Client: A tryptophan on a helix, with arginines close by, marks the site on my target, an ACT domain-containing protein from Herpetosiphon. The binder is an antibody Fv.

The target sequence is: MAVDSSAFIVVPVEATVPVLWRAMRSIRTSLNITRIYWHPDEHVRDGCHFRLEVPVAQLHDPATARGRIQSILVDHGAALL

The starting design is: VH: QVQLQQSGPGLVKPSGTLSLTCAVSGAPITSEDFWSWVRQSPGRGLEWIGGIFLGELKLYSPSLKSRVTMSVDQPKNQFSLHLTSVTAADTAVYYCARFNEYSRYWGQGTLVTVSS VL: DIQLTQSPSSLSVSVGDRVTITCRASQAISDELAWYQQKPGKAPKLLLYAVDSLGSGVPSRFSGSGSGTDFTLTISSLQPEDFATYYCQHLDNRIFFGGGTKVEIK

In silico complex, binder last:
């Protein structure tokens, strides 16, 4: 399968912590996955800038997953960066 | 089951430093939770002091930021509060707490009295 | 900075009464608003989160509503164990608490 060779789908976002809690729950449910990692942005340490990392190995359909993850994030009020 | 156990002295001299530690069991402090310190006094009610997210991101109440620091001891699964230059106005019951989407877990509370 | 103003600050009620407590934010906030019950000598206990979602083990006589700046906690039929102080709380990247509402049994 010709997917991104990265071990993770990486999505930088601007959102509050509660928005991310809800979005991650929806992503886990919608994509039927368990592991999502997120890290504070390396440079903007204001508690509103994060990078979500989703391991590719757990994904059933990696080719469409980025778009689905991004759509769920936006639906919950996150801004894609 | 997540449990938060507080330790630290209950009496601090004016101008000294208030120091408390929260030992966490049942969940790692690097989890997707907001690990916080909150205090309560008759004159101020409940007041958030600061919190730690993902075991590394530290956020502080603007009104206390100049006097507060927090630290994480990840091997011991503990986080700590340090409040400097204390006065009688800092006398309160101090709580550590875990905040997440569905639940709130609180430590047992520590009465800290600032007195000579 | 967000201020949460609760009203009333206290009330005296009878068992079976409908109790309404309000929380007003100084500016519009998200739906990350929680309500707590606190009894003397104990840590606050979560009642409601996300405006209207019941916390674990919380009786259905507790309900919440509101959006923007105005939020309400309702106890549909007050029980003797509901004597307590109630707090609203908002979370974004910081945590804000209301001043509390003391509910006393008449």
């Amino acid at each position: 399968m010709a997917v991104d060779s990265s071990a993770f789908i990486v999505v930088p976002v601007e959102a509050t912590v509660p928005v991310l809690w809800r979005a991650m729950r929806s992503i886990r449910t919608s994509l039927n996955i368990t592991r999502i990692y997120w890290h504070p942005d390396e440079h903007v340490r204001d508690g509103c800038h994060f990078r979500l990392e989703v391991p590719v190995a757990q994904l059933h359909d990696p080719a469409t997953a980025r778009g689905r993850i991004q759509s769920i994030l936006v639906d919950h009020g996150a801004a894609l960066l | 089951q997540v449990q938060l156990q507080q330790s630290g002295p209950g009496l601090v001299k004016p101008s000294g430093t208030l120091s408390l530690t929260c030992a966490v069991s049942g969940a790692p402090i690097t989890s997707e939770d907001f690990w916080s310190w909150v205090r309560q006094s008759p004159g101020r009610g409940l007041e958030w002091i600061g919190g730690i997210f993902l075991g590394e991101l530290k956020l502080y109440s603007p009104s206390l930021k100049s006097r507060v620091t927090m630290s994480v001891d990840q091997p011991k699964n503990q986080f700590s509060l340090h409040l400097t230059s204390v006065t009688a106005a800092d006398t309160a019951v101090y709580y550590c707490a875990r905040f997440n989407e569905y639940s709130r877990y609180w430590g047992q509370g520590t009465l800290v009295t600032v007195s000579s | 900075d967000i201020q949460l103003t609760q009203s009333p600050s206290s009330l005296s009620v009878s068992v079976g009464d409908r109790v309404t407590i309000t929380c007003r934010a100084s500016q519009a906030i998200s739906d990350e608003l929680a309500w707590y019950q606190q009894k003397p000598g104990k840590a606050p206990k979560l009642l409601l989160y996300a405006v209207d979602s019941l916390g674990s083990g919380v009786p259905s006589r507790f309900s919440g509503s509101g959006s923007g700046t105005d939020f309400t906690l309702t106890i549909s039929s007050l029980q003797p164990e509901d004597f307590a102080t109630y707090y609203c709380q908002h979370l974004d990247n910081r945590i804000f608490f209301g001043g509390g509402t003391k509910v006393e049994i008449k």

Consultant: Every structure and change in binding here is computed, not measured. I number each chain sequentially, without an antibody scheme. H: and L: mark the binder's heavy and light chains, and unprefixed residues are the target's.

Client: Does L:E32->Y reduce binding to the target?

Consultant: No, it increases predicted binding. The glutamate in CDR-L1 touches P18 and forms a salt bridge with R22, both on the target helix. Tyrosine lies against both, and H:E101 picks up a bridge to R22. An aromatic face probably suits the proline ring and the long arginine side chain, while other acids balance the charge. This becomes the best design so far.

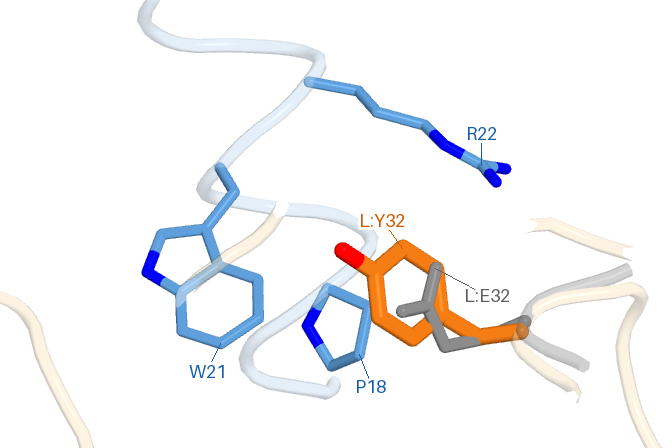
L:E32->Y beside P18, W21 and R22, with the old side chain gray, the new one orange and target residues blue. In every panel, a dashed line is a polar contact in that particular model; the description keeps to bonds found in a majority of the models.

Client: Does L:Y32->F/L:L91->F reduce the binder's affinity?

Consultant: No, predicted affinity stays about as it is. L:F32 keeps P18 and R22 and adds V19. In CDR-L3, L:F91 adds V17 to the leucine's contacts with P18 and W21. However, L:N93 loses its hydrogen bond to the D46 backbone and its contact with G47. Gains and losses may cancel, and neither swap is kept.

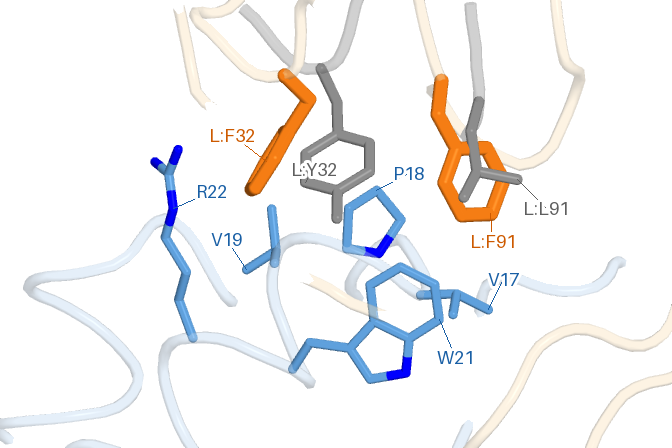
L:Y32->F/L:L91->F with V17, P18, V19, W21 and R22.

Client: Would H:Y102->W strengthen the grip on the target?

Consultant: No, modelled binding stays roughly where it is. This CDR-H3 tyrosine only grazes R25, and so does tryptophan. The larger ring finds no new surface to cover, so tyrosine stays.

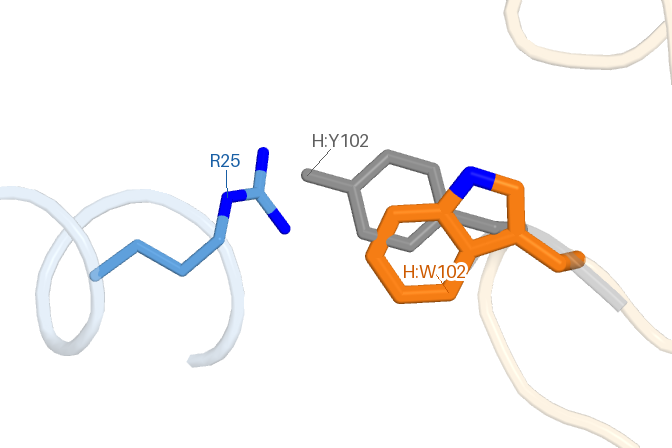
H:Y102->W next to R25.

Client: Does L:Y32->D strengthen binding?

Consultant: No, predicted binding gets weaker. Aspartate touches P18 and forms a salt bridge with R22, much as the original glutamate does. Both acids fare worse than tyrosine, which suggests that covering this part of the helix matters more than pairing charges. The swap is dropped.

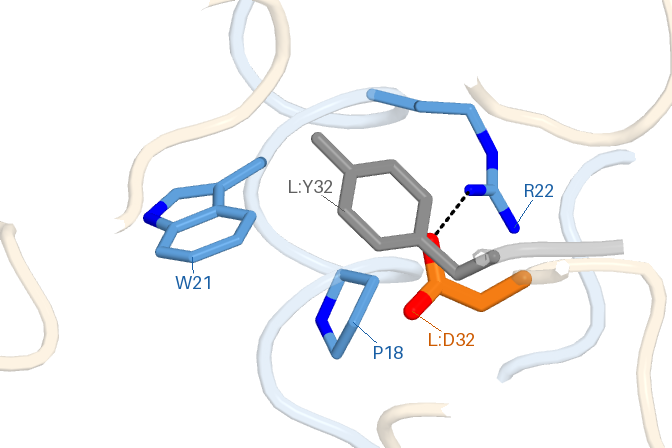
L:Y32->D with P18, W21 and R22.

Client: Does H:D33->S/H:F99->L reduce binding?

Consultant: Yes, the prediction is far worse, and the variant has no reliable placement on the target. H:D33 in CDR-H1 and H:F99 in CDR-H3 each only brush W21, so their contacts don't explain it. They may support the loops around the tryptophan, but I can't separate their effects. Both original residues stay.

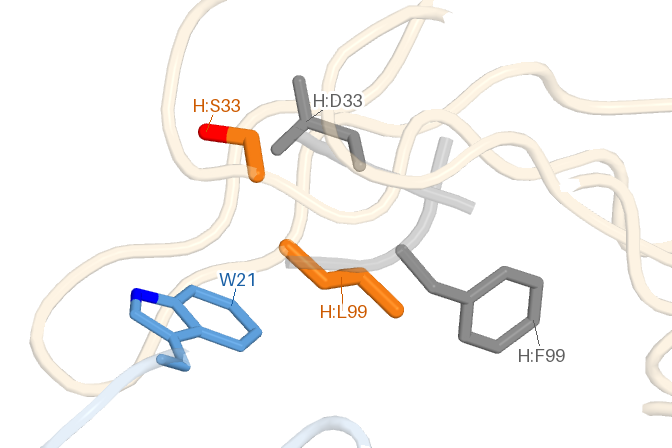
H:D33->S/H:F99->L near W21.

Client: Does H:E32->L reduce affinity?

Consultant: Yes, it lowers predicted affinity. This CDR-H1 glutamate forms a salt bridge with R28, a hydrogen bond with W38 and a backbone hydrogen bond to W21. Leucine keeps the backbone bond and rests against W21, M24 and W38, but cannot make the side chain's polar links. H:F53 also trades W38 for L20. In this setting the new nonpolar contact apparently fails to repay the losses, so the swap is set aside.

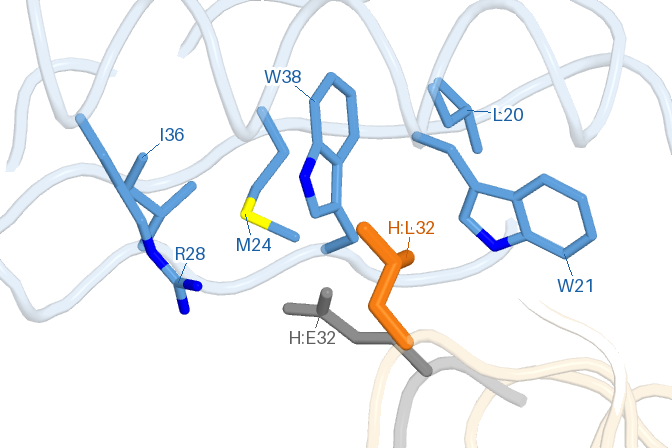
H:E32->L among L20, W21, M24, R28 and W38.

Client: Would H:E56->R/L:L33->F strengthen the grip?

Consultant: No, it weakens the modelled grip. H:E56 in CDR-H2 touches P40 and pairs with R45 on a target loop. Arginine keeps P40 but pairs with E42 instead, and H:L57 loses R45. Position L:33 in CDR-L1 makes no lasting target contact with either side chain. Putting a positive charge near R45 is a plausible cause, though an indirect effect of L:F33 is possible. Neither is kept.

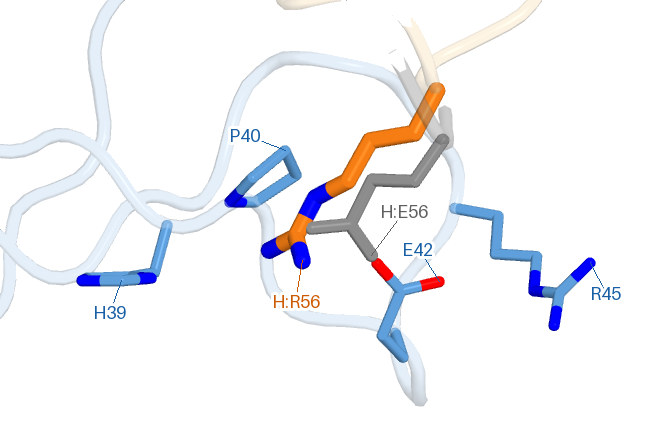
H:E56->R with P40, E42 and R45.

Client: Does H:L57->W/L:A50->D strengthen binding?

Consultant: No, computed binding gets weaker. H:L57 in CDR-H2 lies against P40, R45 and F50. Tryptophan exchanges R45 for G47, and the H:E56 bridge to R45 disappears. In CDR-L2, L:A50 hardly reaches R22, whereas aspartate bridges to it, but H:E101 loses its own bridge there. The bulky ring may disturb the R45 contacts while the new acid merely replaces an existing partner. Both are dropped.

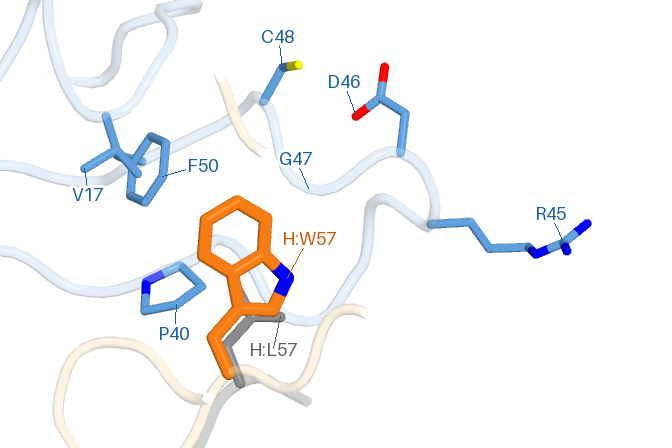
H:L57->W with P40, R45, G47 and F50.

Client: Does H:E101->R reduce binding?

Consultant: Yes, the predicted result is much worse, with no trustworthy bound arrangement. This CDR-H3 glutamate rests against W21 and bridges to R22 and R25. Arginine would put a positive charge between those positive side chains, so repulsion is the likely reason. Glutamate stays.

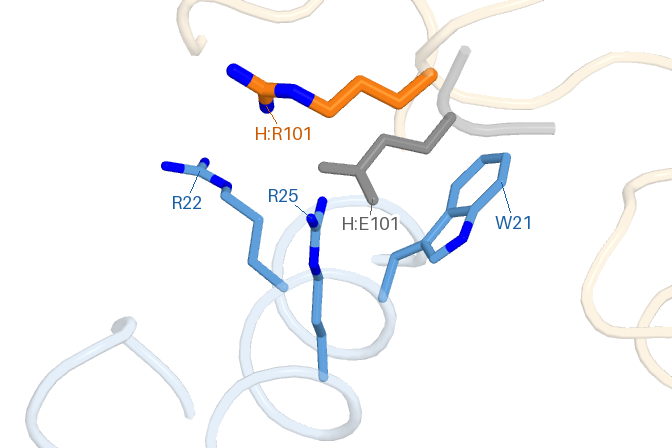
H:E101->R with W21, R22 and R25.

Client: Does H:L54->A/H:E101->D reduce affinity?

Consultant: Yes, predicted affinity falls sharply. H:L54 in CDR-H2 covers W38, P40 and F50 on the target's strands. Alanine reaches only W38, and the bridge from H:E56 to R45 goes too. H:D101 retains the glutamate's contacts with W21, R22 and R25. I suspect the uncovered hydrophobic patch, though this pair alone can't settle it. Neither swap is kept.

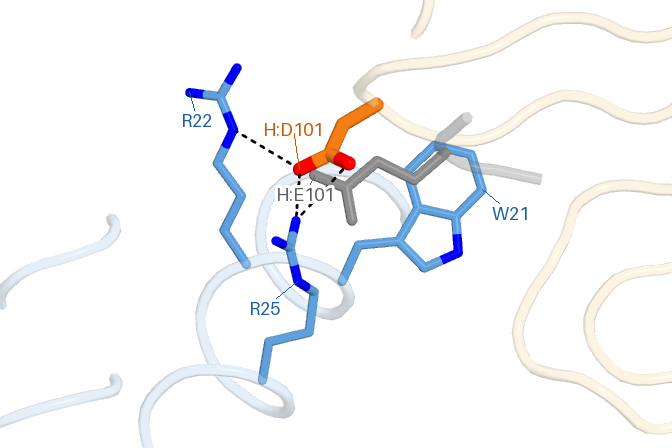
H:E101->D, one swap of the pair, with W21, R22 and R25.

Client: Would L:D92->P strengthen the grip?

Consultant: No, the prediction is far poorer, and the binder has no dependable position on the target. The aspartate in CDR-L3 touches only T16, which hardly explains so large a change. Proline restricts the backbone and may distort the loop carrying L:L91 and L:N93, which both meet the target. Aspartate stays.

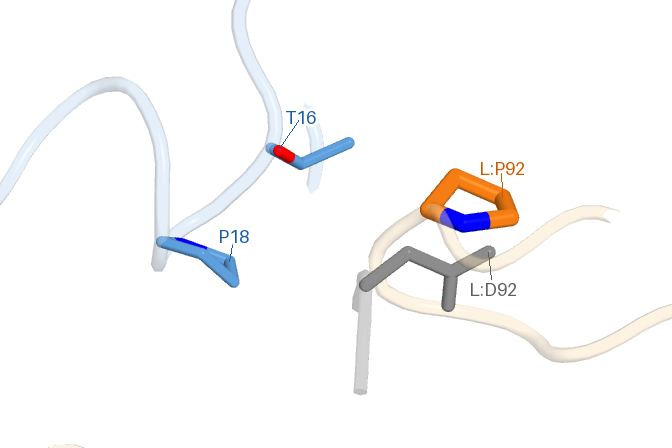
L:D92->P near T16 and P18.

Client: Does H:E101->D alone strengthen binding?

Consultant: No, predicted binding stays about the same. The shorter acid loses the bridge to R22 but keeps W21 and the bridge to R25. Charge seems to matter more than reach here. This also points to H:L54->A as the main source of the damage in the earlier pair. The best design so far keeps its glutamate.

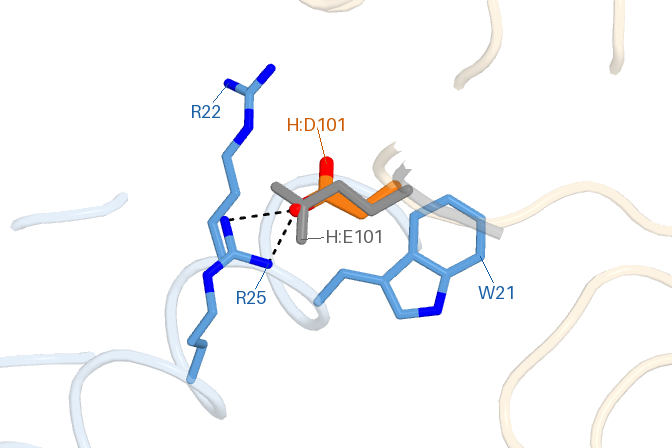
H:E101->D with W21, R22 and R25.

Client: Does H:F53->L/H:Y102->F reduce binding?

Consultant: No, it increases computed binding. In CDR-H2, H:L53 meets V17, W38 and F50, just as phenylalanine does. H:F102 settles against R25, which tyrosine only grazes, while H:E101 loses its R22 bridge. Leucine may fit the hydrophobic patch more comfortably, or the closer contact with R25 may help, but neither swap can take the credit alone. Both enter the best design so far.

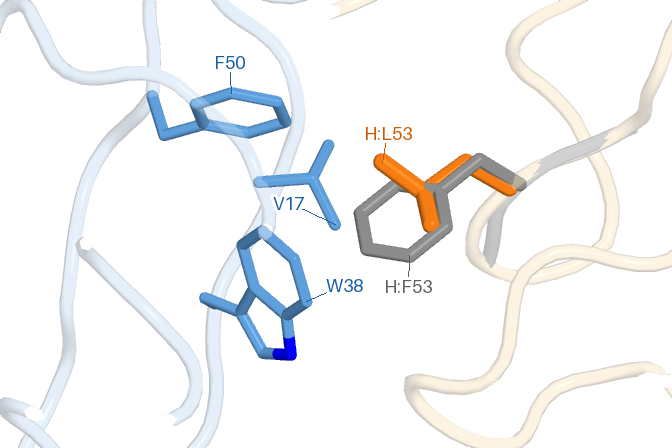
H:F53->L, one swap of the pair, with V17, W38 and F50.

Client: On this background, does H:E32->L reduce affinity?

Consultant: No, here it raises predicted affinity. Leucine again gives up the R28 salt bridge and keeps the backbone bond to W21. This time it nestles among V17, L20, W21 and W38, and H:F34 gains V17. H:L53 withdraws from W38 and F50, and H:F102 from R25.

The same swap is unfavorable alongside H:F53 and H:Y102, so its value depends on the surrounding residues. My inference is that the smaller H:L53 leaves room for H:L32 to enter the hydrophobic patch between helix and strand. The swap is carried forward.

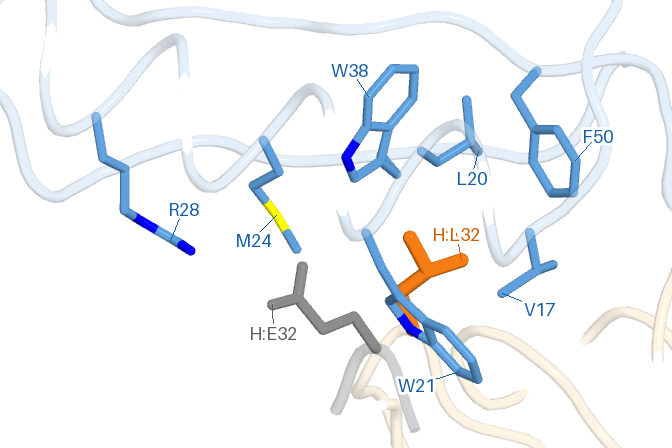
H:E32->L among V17, L20, W21, R28 and W38.

Client: Would H:E56->R/L:Y32->D strengthen the grip?

Consultant: No, it greatly weakens the modelled grip. H:R56 again pairs with E42 in place of R45, while H:L57 loses R45 and H:L59 loses D46 and G47. L:Y32 covers P18, W21 and R22, but aspartate keeps only P18. L:N93 gains hydrogen bonds to the target backbone, apparently too little to compensate. Both sides of the interface lose contact, so both swaps may contribute, and neither is kept.

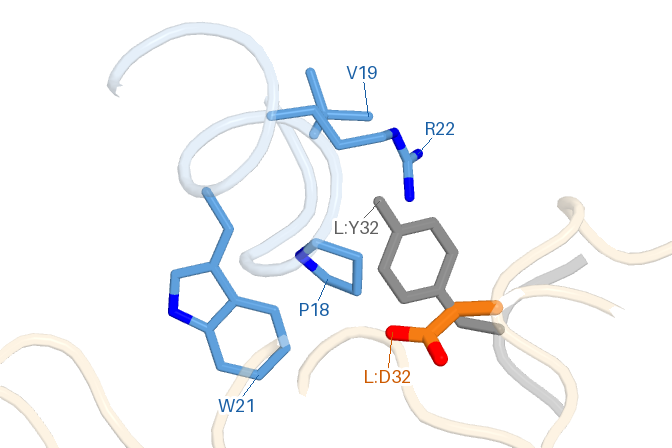
L:Y32->D, one swap of the pair, with P18, W21 and R22.

Client: Which design is best overall?

Consultant: The one carrying H:E32->L/H:F53->L/H:Y102->F/L:E32->Y. Its predicted binding is far better than the starting design's, and its interface is modelled with confidence.

Its sequence is: VH: QVQLQQSGPGLVKPSGTLSLTCAVSGAPITSLDFWSWVRQSPGRGLEWIGGILLGELKLYSPSLKSRVTMSVDQPKNQFSLHLTSVTAADTAVYYCARFNEFSRYWGQGTLVTVSS VL: DIQLTQSPSSLSVSVGDRVTITCRASQAISDYLAWYQQKPGKAPKLLLYAVDSLGSGVPSRFSGSGSGTDFTLTISSLQPEDFATYYCQHLDNRIFFGGGTKVEIK

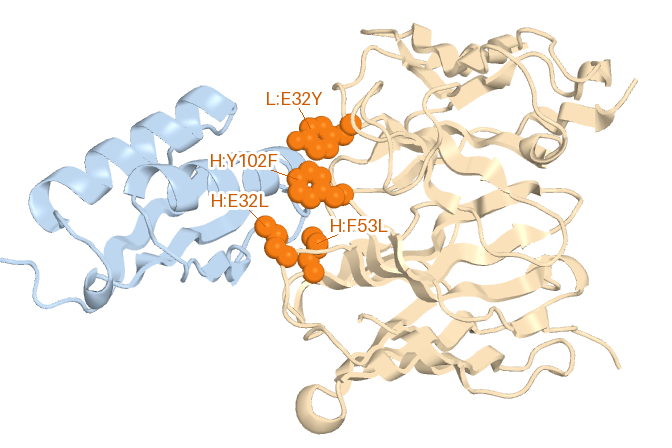
The whole final complex, with the target pale blue, the binder pale orange and side chains that differ from the start as orange spheres.

Client: What does this target want from a binder?

Consultant: The predictions favor nonpolar cover around W21, with acids facing the nearby arginines. On the helix, that means an aromatic ring at L:32 over P18 and R22, supported by H:F34 and L:L91 against W21. Leucine suits H:32 when H:L53 and H:F102 accompany it. On the strands, H:L54 and H:L57 provide leucine-sized cover for P40 and F50.

The favored design keeps an acid at H:101 for R25, where glutamate and aspartate perform similarly, along with H:E56 for R45 and L:D31 for R22. L:N93 holds the backbone of the target loop at D46.

The predictions argue against arginine at H:101, an acid at L:32 and proline at L:92. From paired swaps, and so less certainly, they discourage alanine at H:54, arginine at H:56, tryptophan at H:57, and changing H:D33 and H:F99 together. A new salt bridge alone is no guarantee of better predicted binding here, especially when it costs nonpolar contact or displaces an existing pair.